Student: The target is a polyketide cyclase from Micrococcaceae.

Target sequence: MTQQRTGANVLKREITVTVREHSTAPAHTVFEVLADLRLHPGWGGAEASTLLSIEAPPGQATAGTEFTSTAEDAICRMRDSSVVTEAVRPSRFERVTESALESKKKGTQADWLLVHRYEIHPDGNQSDVTYTCRLVRATALPGPLAMFGIPVLRSLAAGEWARASRAGLRRLIVAAQSTARA

Starting minibinder: MNVEKVFSKEDLDRLLALAVGVTPANYPDVVAAMERIKEKYKDSADGVEFVETLLDYVAYRNKGLTFGDLMEL

The predicted pose of the binder on its target:
């Protein structure tokens, strides 16, 4: 018998993914897409999920900017509260997200704390973008995400997260490249 | 869960290789192989739970779902 305790962190240590991709857009254009939070739904969702809403101030976000969002995939509904913790044009953008997840099948609720960090390095008129996400704490790991809580499966789960993160970073970069050509 | 105390090394290595190597083409064979190992360990609650976690994972991958959907880059 296993009882999952709501409110208690189930992670023994943070889980981190880091991915890097090249952009033909200059660093300032990548930053401009990142910092305009209302553009996020155009690049931020994966093919299998829908970013349903975002409530964010217009314009370029700065340190202290707060915003909220909701999303849904086949497994969970998510409600997120975020704060931008660093916005140093054109090179660094970071936000902290408190995510409330509810699984659709069992109604399992989980609270996650995530740190999303982007580092944008100029490369002439182009750029290289590094995305790091830290799952700092989680009260539950629903569905296939349970793999993160099983030590022998952690590398496999991390690899899947890295693959998904790289695909999302490519979508940001495509959006930035499209903006630069316009 | 300490799966090294539940499974033989051979069976654990097999399960991990099946999960890593799953593709749409081999998915039915992967499921069948995992189900056979689950049956072999049916008297171990931890063993069954581990294999069922892997079955959930390969089903999730076969449907094209990704972990990044939850992270909202």
């Amino acid at each position: 018998m296993t009882q999952q305790r709501t409110g208690a962190n189930v992670l023994k240590r943070e889980i981190t993914v880091t991915v890097r991709e090249h952009s033909t857009a200059p660093a300032h254009t990548v930053f401009e897409v990142l910092a305009d939070l209302r553009l996020h739904p155009g690049w931020g969702g994966a093919e299998a999920s829908t970013l349903l809403s975002i409530e964010a101030p217009p314009g370029q976000a700065t340190a202290g900017t707060e915003f909220t969002s909701t999303a849904e995939d086949a497994i969970c509904r998510m409600r997120d509260s975020s704060v931008v913790t660093e916005a140093v044009r054109p090179s660094r953008f970071e936000r902290v997200t408190e995510s409330a997840l509810e699984s659709k099948k069992k109604g399992t609720q989980a609270d996650w704390l995530l740190v999303h960090r982007y580092e944008i390095h100029p490369d002439g008129n182009q750029s290289d973008v590094t995305y790091t996400c830290r799952l700092v704490r989680a009260t539950a790991l629903p569905g296939p995400l349970a793999m993160f809580g099983i030590p022998v499966l952690r590398s496999l789960a991390a690899g899947e997260w890295a693959r998904a993160s790289r695909a999302g970073l490519r979508r940001l970069i495509v959006a930035a490249q499209s903006t630069a050509r316009a | 869960m300490n799966v090294e105390k539940v499974f033989s090394k051979e069976d654990l290595d097999r399960l991990l290789a099946l999960a890593v190597g799953v593709t749409p083409a081999n998915y039915p064979d992967v499921v069948a192989a995992m189900e056979r190992i689950k049956e072999k360990y049916k008297d171990s609650a931890d063993g069954v739970e581990f294999v069922e976690t892997l079955l959930d994972y390969v089903a999730y991958r076969n449907k094209g779902l990704t972990f990044g959907d939850l992270m909202e880059l």

Tutor: All structures and binding outcomes here are computed predictions, not laboratory measurements.

Student: Would the binder edit L70->F tighten or loosen the grip on the target?

Tutor: Neither, the predictions suggest, so the start remains the running best. In helix 4, leucine lies against the target's C76 and L145. Phenylalanine keeps L145 and trades C76 for M78 and W112, with no evident benefit from the larger ring.

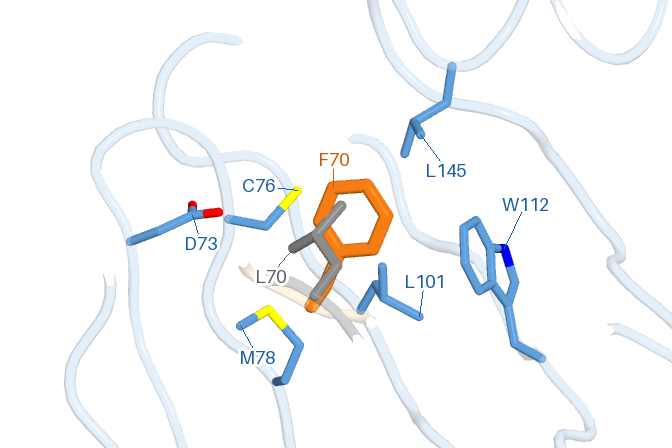
L70->F near target C76, M78, W112 and L145, with the old side chain gray, the new one orange and target residues blue. The close-ups each come from a single predicted structure, whose polar contacts are dashed; the discussion ignores those that don't recur across predictions.

Student: Can you tell me whether T53->F + F67->E improves or worsens binding?

Tutor: It is predicted to worsen it greatly. Binder T53, in helix 3, meets target M147 and I150, while binder F67, in helix 4, covers a largely hydrophobic target patch including L145, F148 and W161. The variant has no reliable pose. Glutamate plausibly suits that patch poorly, especially beside target E160, but either edit could be responsible.

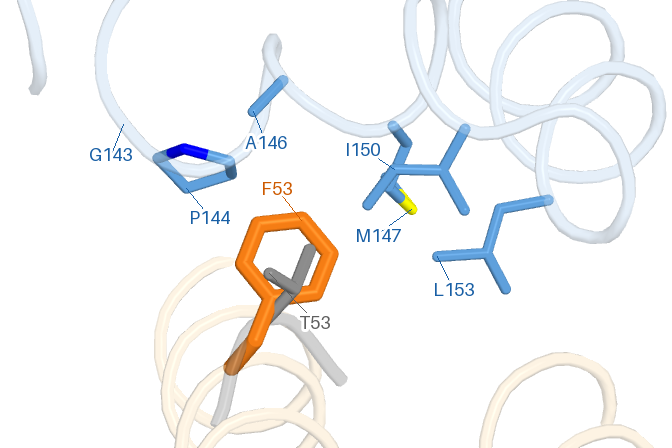
T53->F near target A146, M147 and I150.

Student: Would F67->V + L73->R strengthen the binder's grip?

Tutor: Yes, predicted binding strengthens, and both edits carry forward. Valine covers less of the patch, keeping target P144 and F148, and gains a backbone hydrogen bond to E160. At the binder's tail, leucine lay against target W43 and Y131. Arginine instead makes a salt bridge with target D80 and a hydrogen bond to S99. These polar partners may anchor the tail, though the edits' effects cannot be separated.

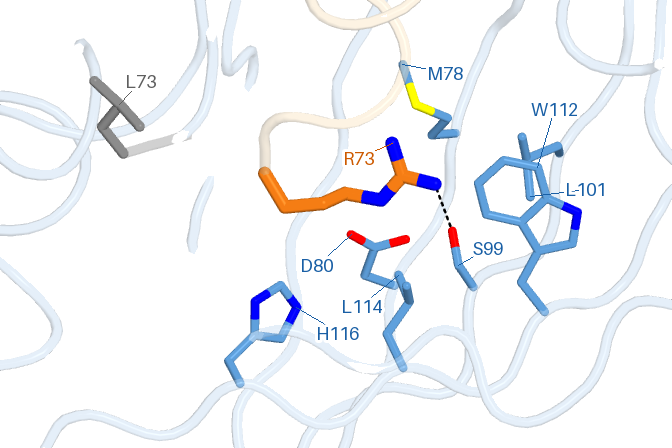
L73->R near target M78, D80 and S99, with the old binder laid onto the new pose.

Student: Does V67->D + E72->L + R73->D weaken or strengthen the association?

Tutor: It weakens it sharply in the model, and the pose shifts. Binder residue 67 leaves target P144 and F148, and tail residue 72 loses its hydrogen bond to target S165. Binder residue 73 finds no steady partner, perhaps because aspartate would repel the target's D80.

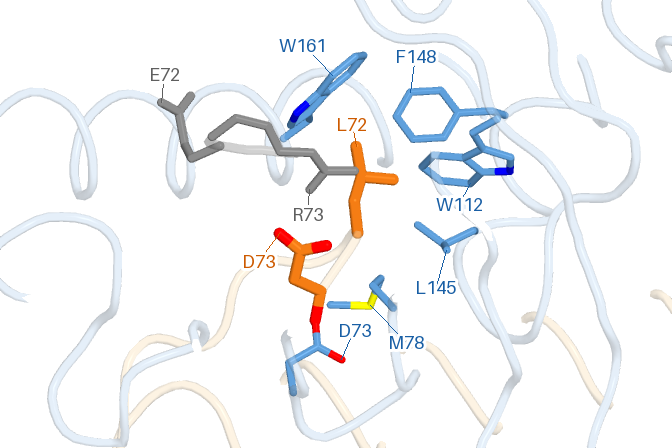
E72->L + R73->D near target M78, W112 and W161, with the old binder laid onto the new pose.

Student: Is the interaction likely to be reinforced by E49->F?

Tutor: Yes, reinforcement is predicted, and the edit joins the running best. The glutamate in helix 3 had no lasting target contact, while phenylalanine grazes target A146 and I150. A nonpolar ring may suit that edge, although such light contact hardly explains the gain.

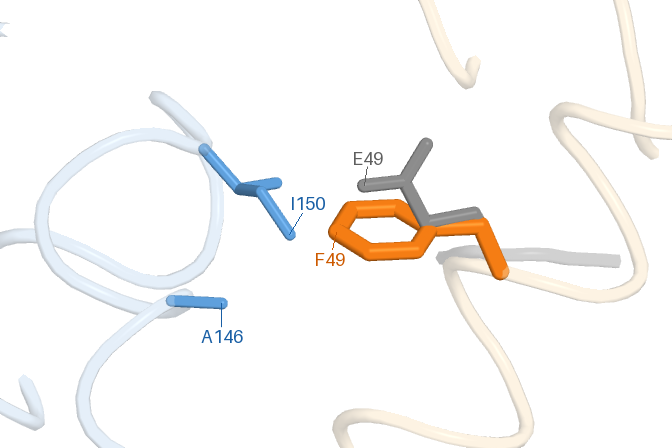
E49->F beside target A146 and I150.

Student: What is the expected outcome of F50->G + D56->S + G68->K?

Tutor: Greatly diminished binding is expected, with a shifted pose. Glycine removes the helix 3 ring that rested on target I150, V152 and L153, and may also destabilize the helix. Serine only brushes target G143 and P144, where aspartate packed, and the lysine in helix 4 has no steady partner.

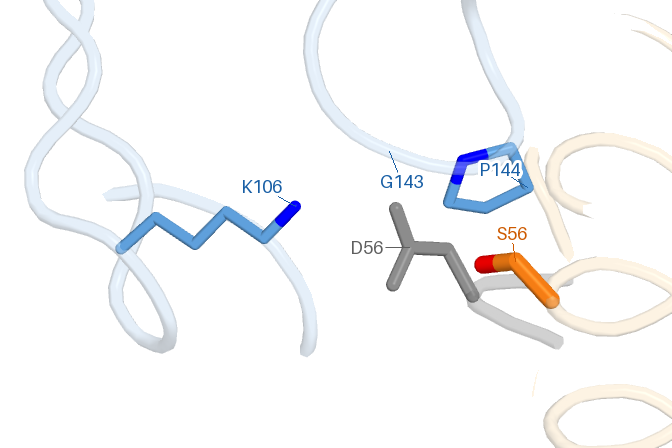
D56->S near target K106, G143 and P144.

Student: Would L16->E + G68->Y tighten or loosen the grip?

Tutor: Loosen it considerably, by prediction. Both old residues made only glancing contact. Now glutamate in helix 1 presses a charge against the target's nonpolar V152 and L153, while tyrosine lies against target L145, F148 and W161. Binder T53, D56 and T66 each lose a contact, so the added bulk may disturb the fit.

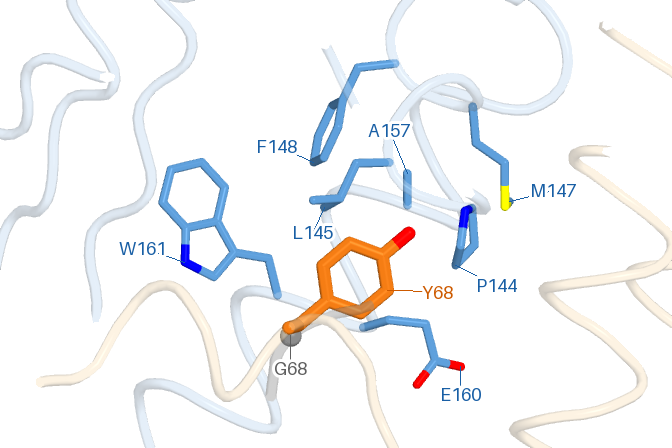
G68->Y among target L145, F148, E160 and W161.

Student: Does R73->T improve or worsen binding?

Tutor: It worsens predicted binding. The backbone hydrogen bonds to target H40 and R95 survive, but the D80 salt bridge, S99 hydrogen bond and M78 packing disappear. This round isolates the binder's last side chain, and suggests threonine is too short to reach those partners.

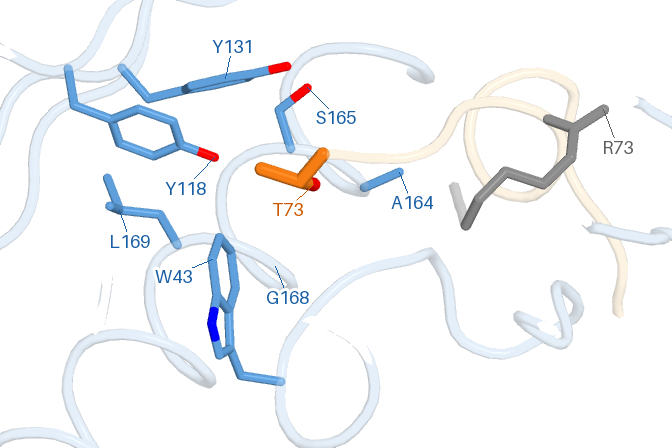
R73->T near target W43, Y118 and Y131, with the old binder laid onto the new pose.

Student: Would F50->W + L70->A + E72->Q strengthen the grip?

Tutor: No, the modelled grip weakens. Tryptophan keeps target I150 and L153 but loses V152, and alanine only skims target D73 and L145, where leucine packed. Glutamine still hydrogen-bonds to target S165, though no longer to its backbone. Any of these losses might contribute.

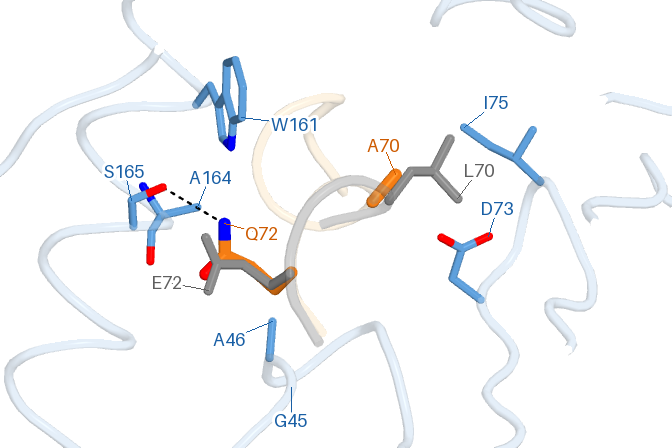
L70->A + E72->Q near target A46, D73, I75 and S165.

Student: Does D56->E + Y57->F + L70->D weaken or strengthen the association?

Tutor: Neither, as computed, so the running best stands. Glutamate keeps aspartate's contacts with target G143 and P144. In helix 3, phenylalanine loses tyrosine's hydrogen bond to target E160 but preserves its packing on M147, L156 and E160, suggesting the ring matters more than the hydroxyl. The new aspartate seems tolerated even near the target's like-charged D73.

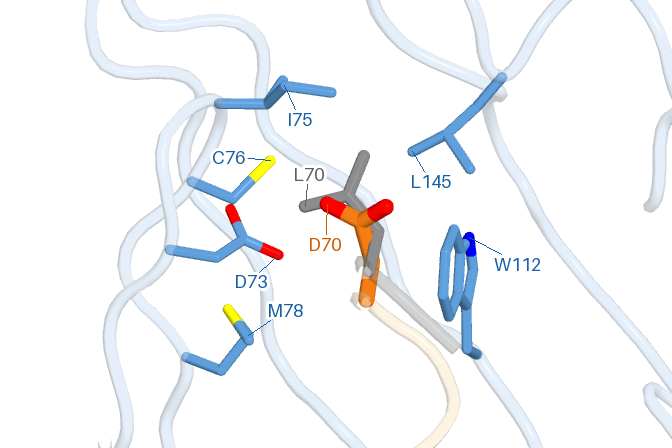
L70->D near target D73, W112 and L145.

Student: Is the interaction likely to be reinforced by Y57->I + E72->K?

Tutor: No, it is predicted to be badly undermined. Isoleucine touches target P144 and M147 but gives up the ring's contacts with L156 and E160. Lysine loses glutamate's hydrogen bonds to target S165 and approaches target R171, where the positive charges probably repel.

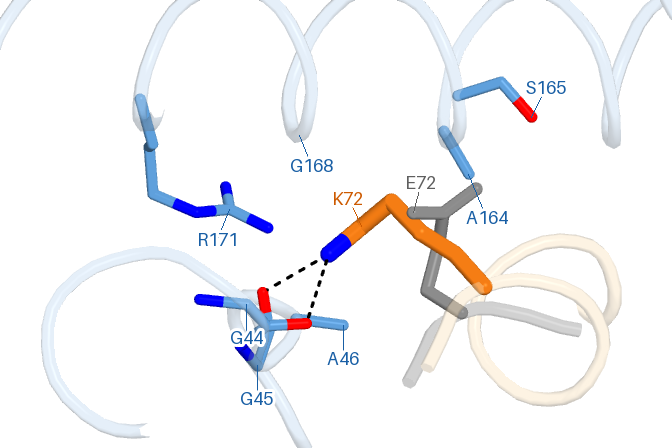
E72->K near target G45, S165 and R171.

Student: What is the expected outcome of D56->E + Y60->L + R73->H?

Tutor: Much improved binding is expected, and this becomes the running best. Glutamate stays on target G143 and P144. Leucine, in helix 3, keeps target P144 but drops tyrosine's contacts with target D73 and I75. Histidine gives up the salt bridge, keeps the hydrogen bond to target S99, and nestles among M78, L101, W112 and L114. A compact polar ring may suit this largely hydrophobic pocket better than arginine, but no edit can take sole credit.

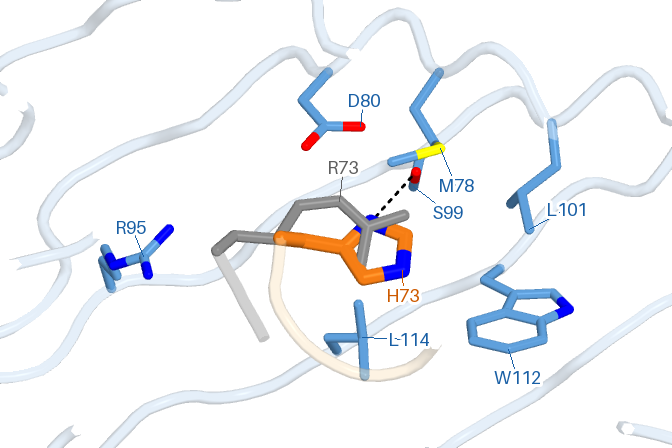
R73->H among target M78, S99, L101, W112 and L114.

Student: Would E56->N tighten or loosen the grip?

Tutor: Neither, in the prediction, so glutamate stays. Both side chains rest on target G143 and P144, which offer no charged partner, so a negative charge seems unnecessary here.

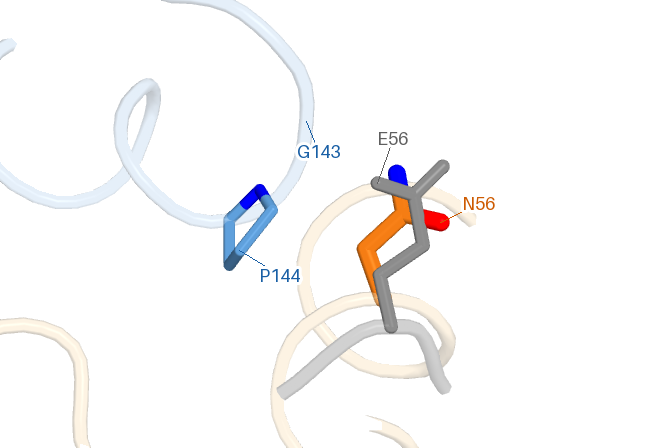
E56->N beside target G143 and P144.

Student: Can you tell me whether L54->I + L60->K improves or worsens binding?

Tutor: It worsens modelled binding markedly. Isoleucine retains leucine's contact with target L153, though its branching may suit helix 3 less well. Lysine leaves target P144 for I75, bringing charge to a nonpolar residue. Farther away, binder H73 loses target S99 and L101.

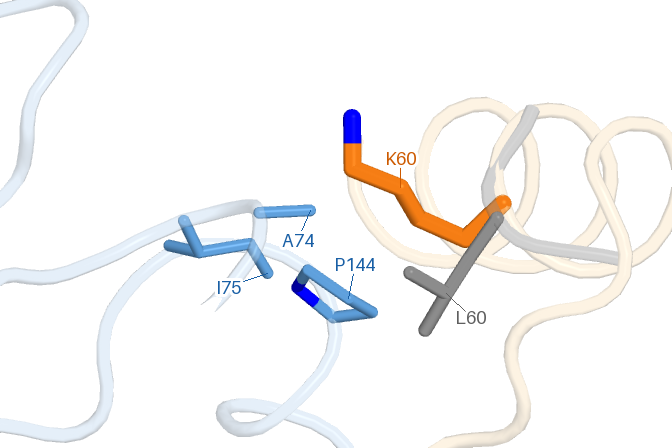
L60->K near target A74, I75 and P144.

Student: Would D69->F + E72->M strengthen the grip?

Tutor: No, the predicted grip is far weaker, and the pose shifts. Aspartate in helix 4 touched target A48, whereas phenylalanine enters the patch around target W112, F148 and W161. Methionine forfeits glutamate's salt bridge with target R171. The new hydrophobic contacts apparently cannot make up for the disruption.

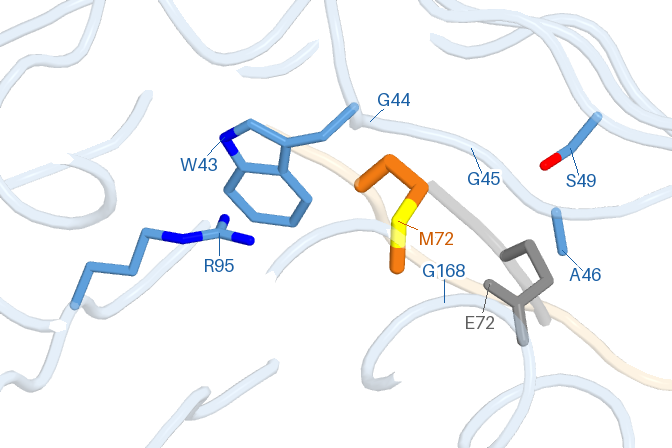
E72->M near target W43, G44, G45 and G168, with the old binder laid onto the new pose.

Student: Which design is best overall?

Tutor: The one carrying E49->F + D56->E + Y60->L + F67->V + L73->H, which is predicted to bind far better than the start.

Final sequence: MNVEKVFSKEDLDRLLALAVGVTPANYPDVVAAMERIKEKYKDSADGVFFVETLLEYVALRNKGLTVGDLMEH

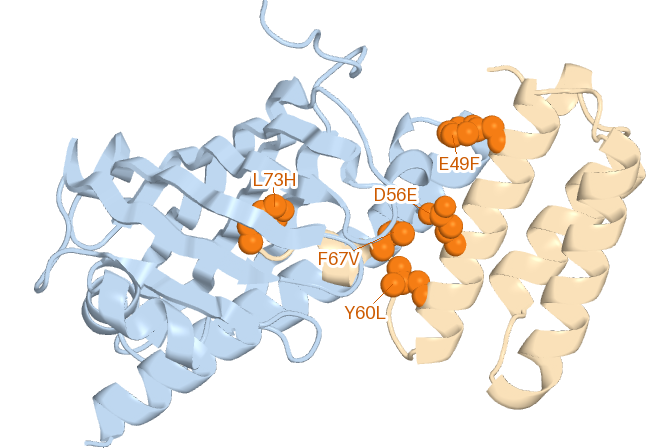
The final complex, with the target pale blue, the binder pale orange and side chains that differ from the start as orange spheres.

Student: What does this target want from a binder?

Tutor: The predictions favor a largely nonpolar helix 3 face along the target's surface from P144 to L156, with aromatic rings at binder positions 49, 50 and 57 and leucines at 54 and 60. In helix 4, they favor hydrophobic V67 and M71 against the target's F148 and W161 patch. At the tail, they favor glutamate at 72, near target R171, and histidine at 73, filling the pocket while hydrogen-bonding to target S99. Binder positions 56 and 70 seem more forgiving.

They disfavor a short side chain at binder position 73. Less certainly, because those edits came in groups, they disfavor an acid at 67, bulk at 68 or 69, lysine at 60 or 72, and losing the rings at 50 or 57.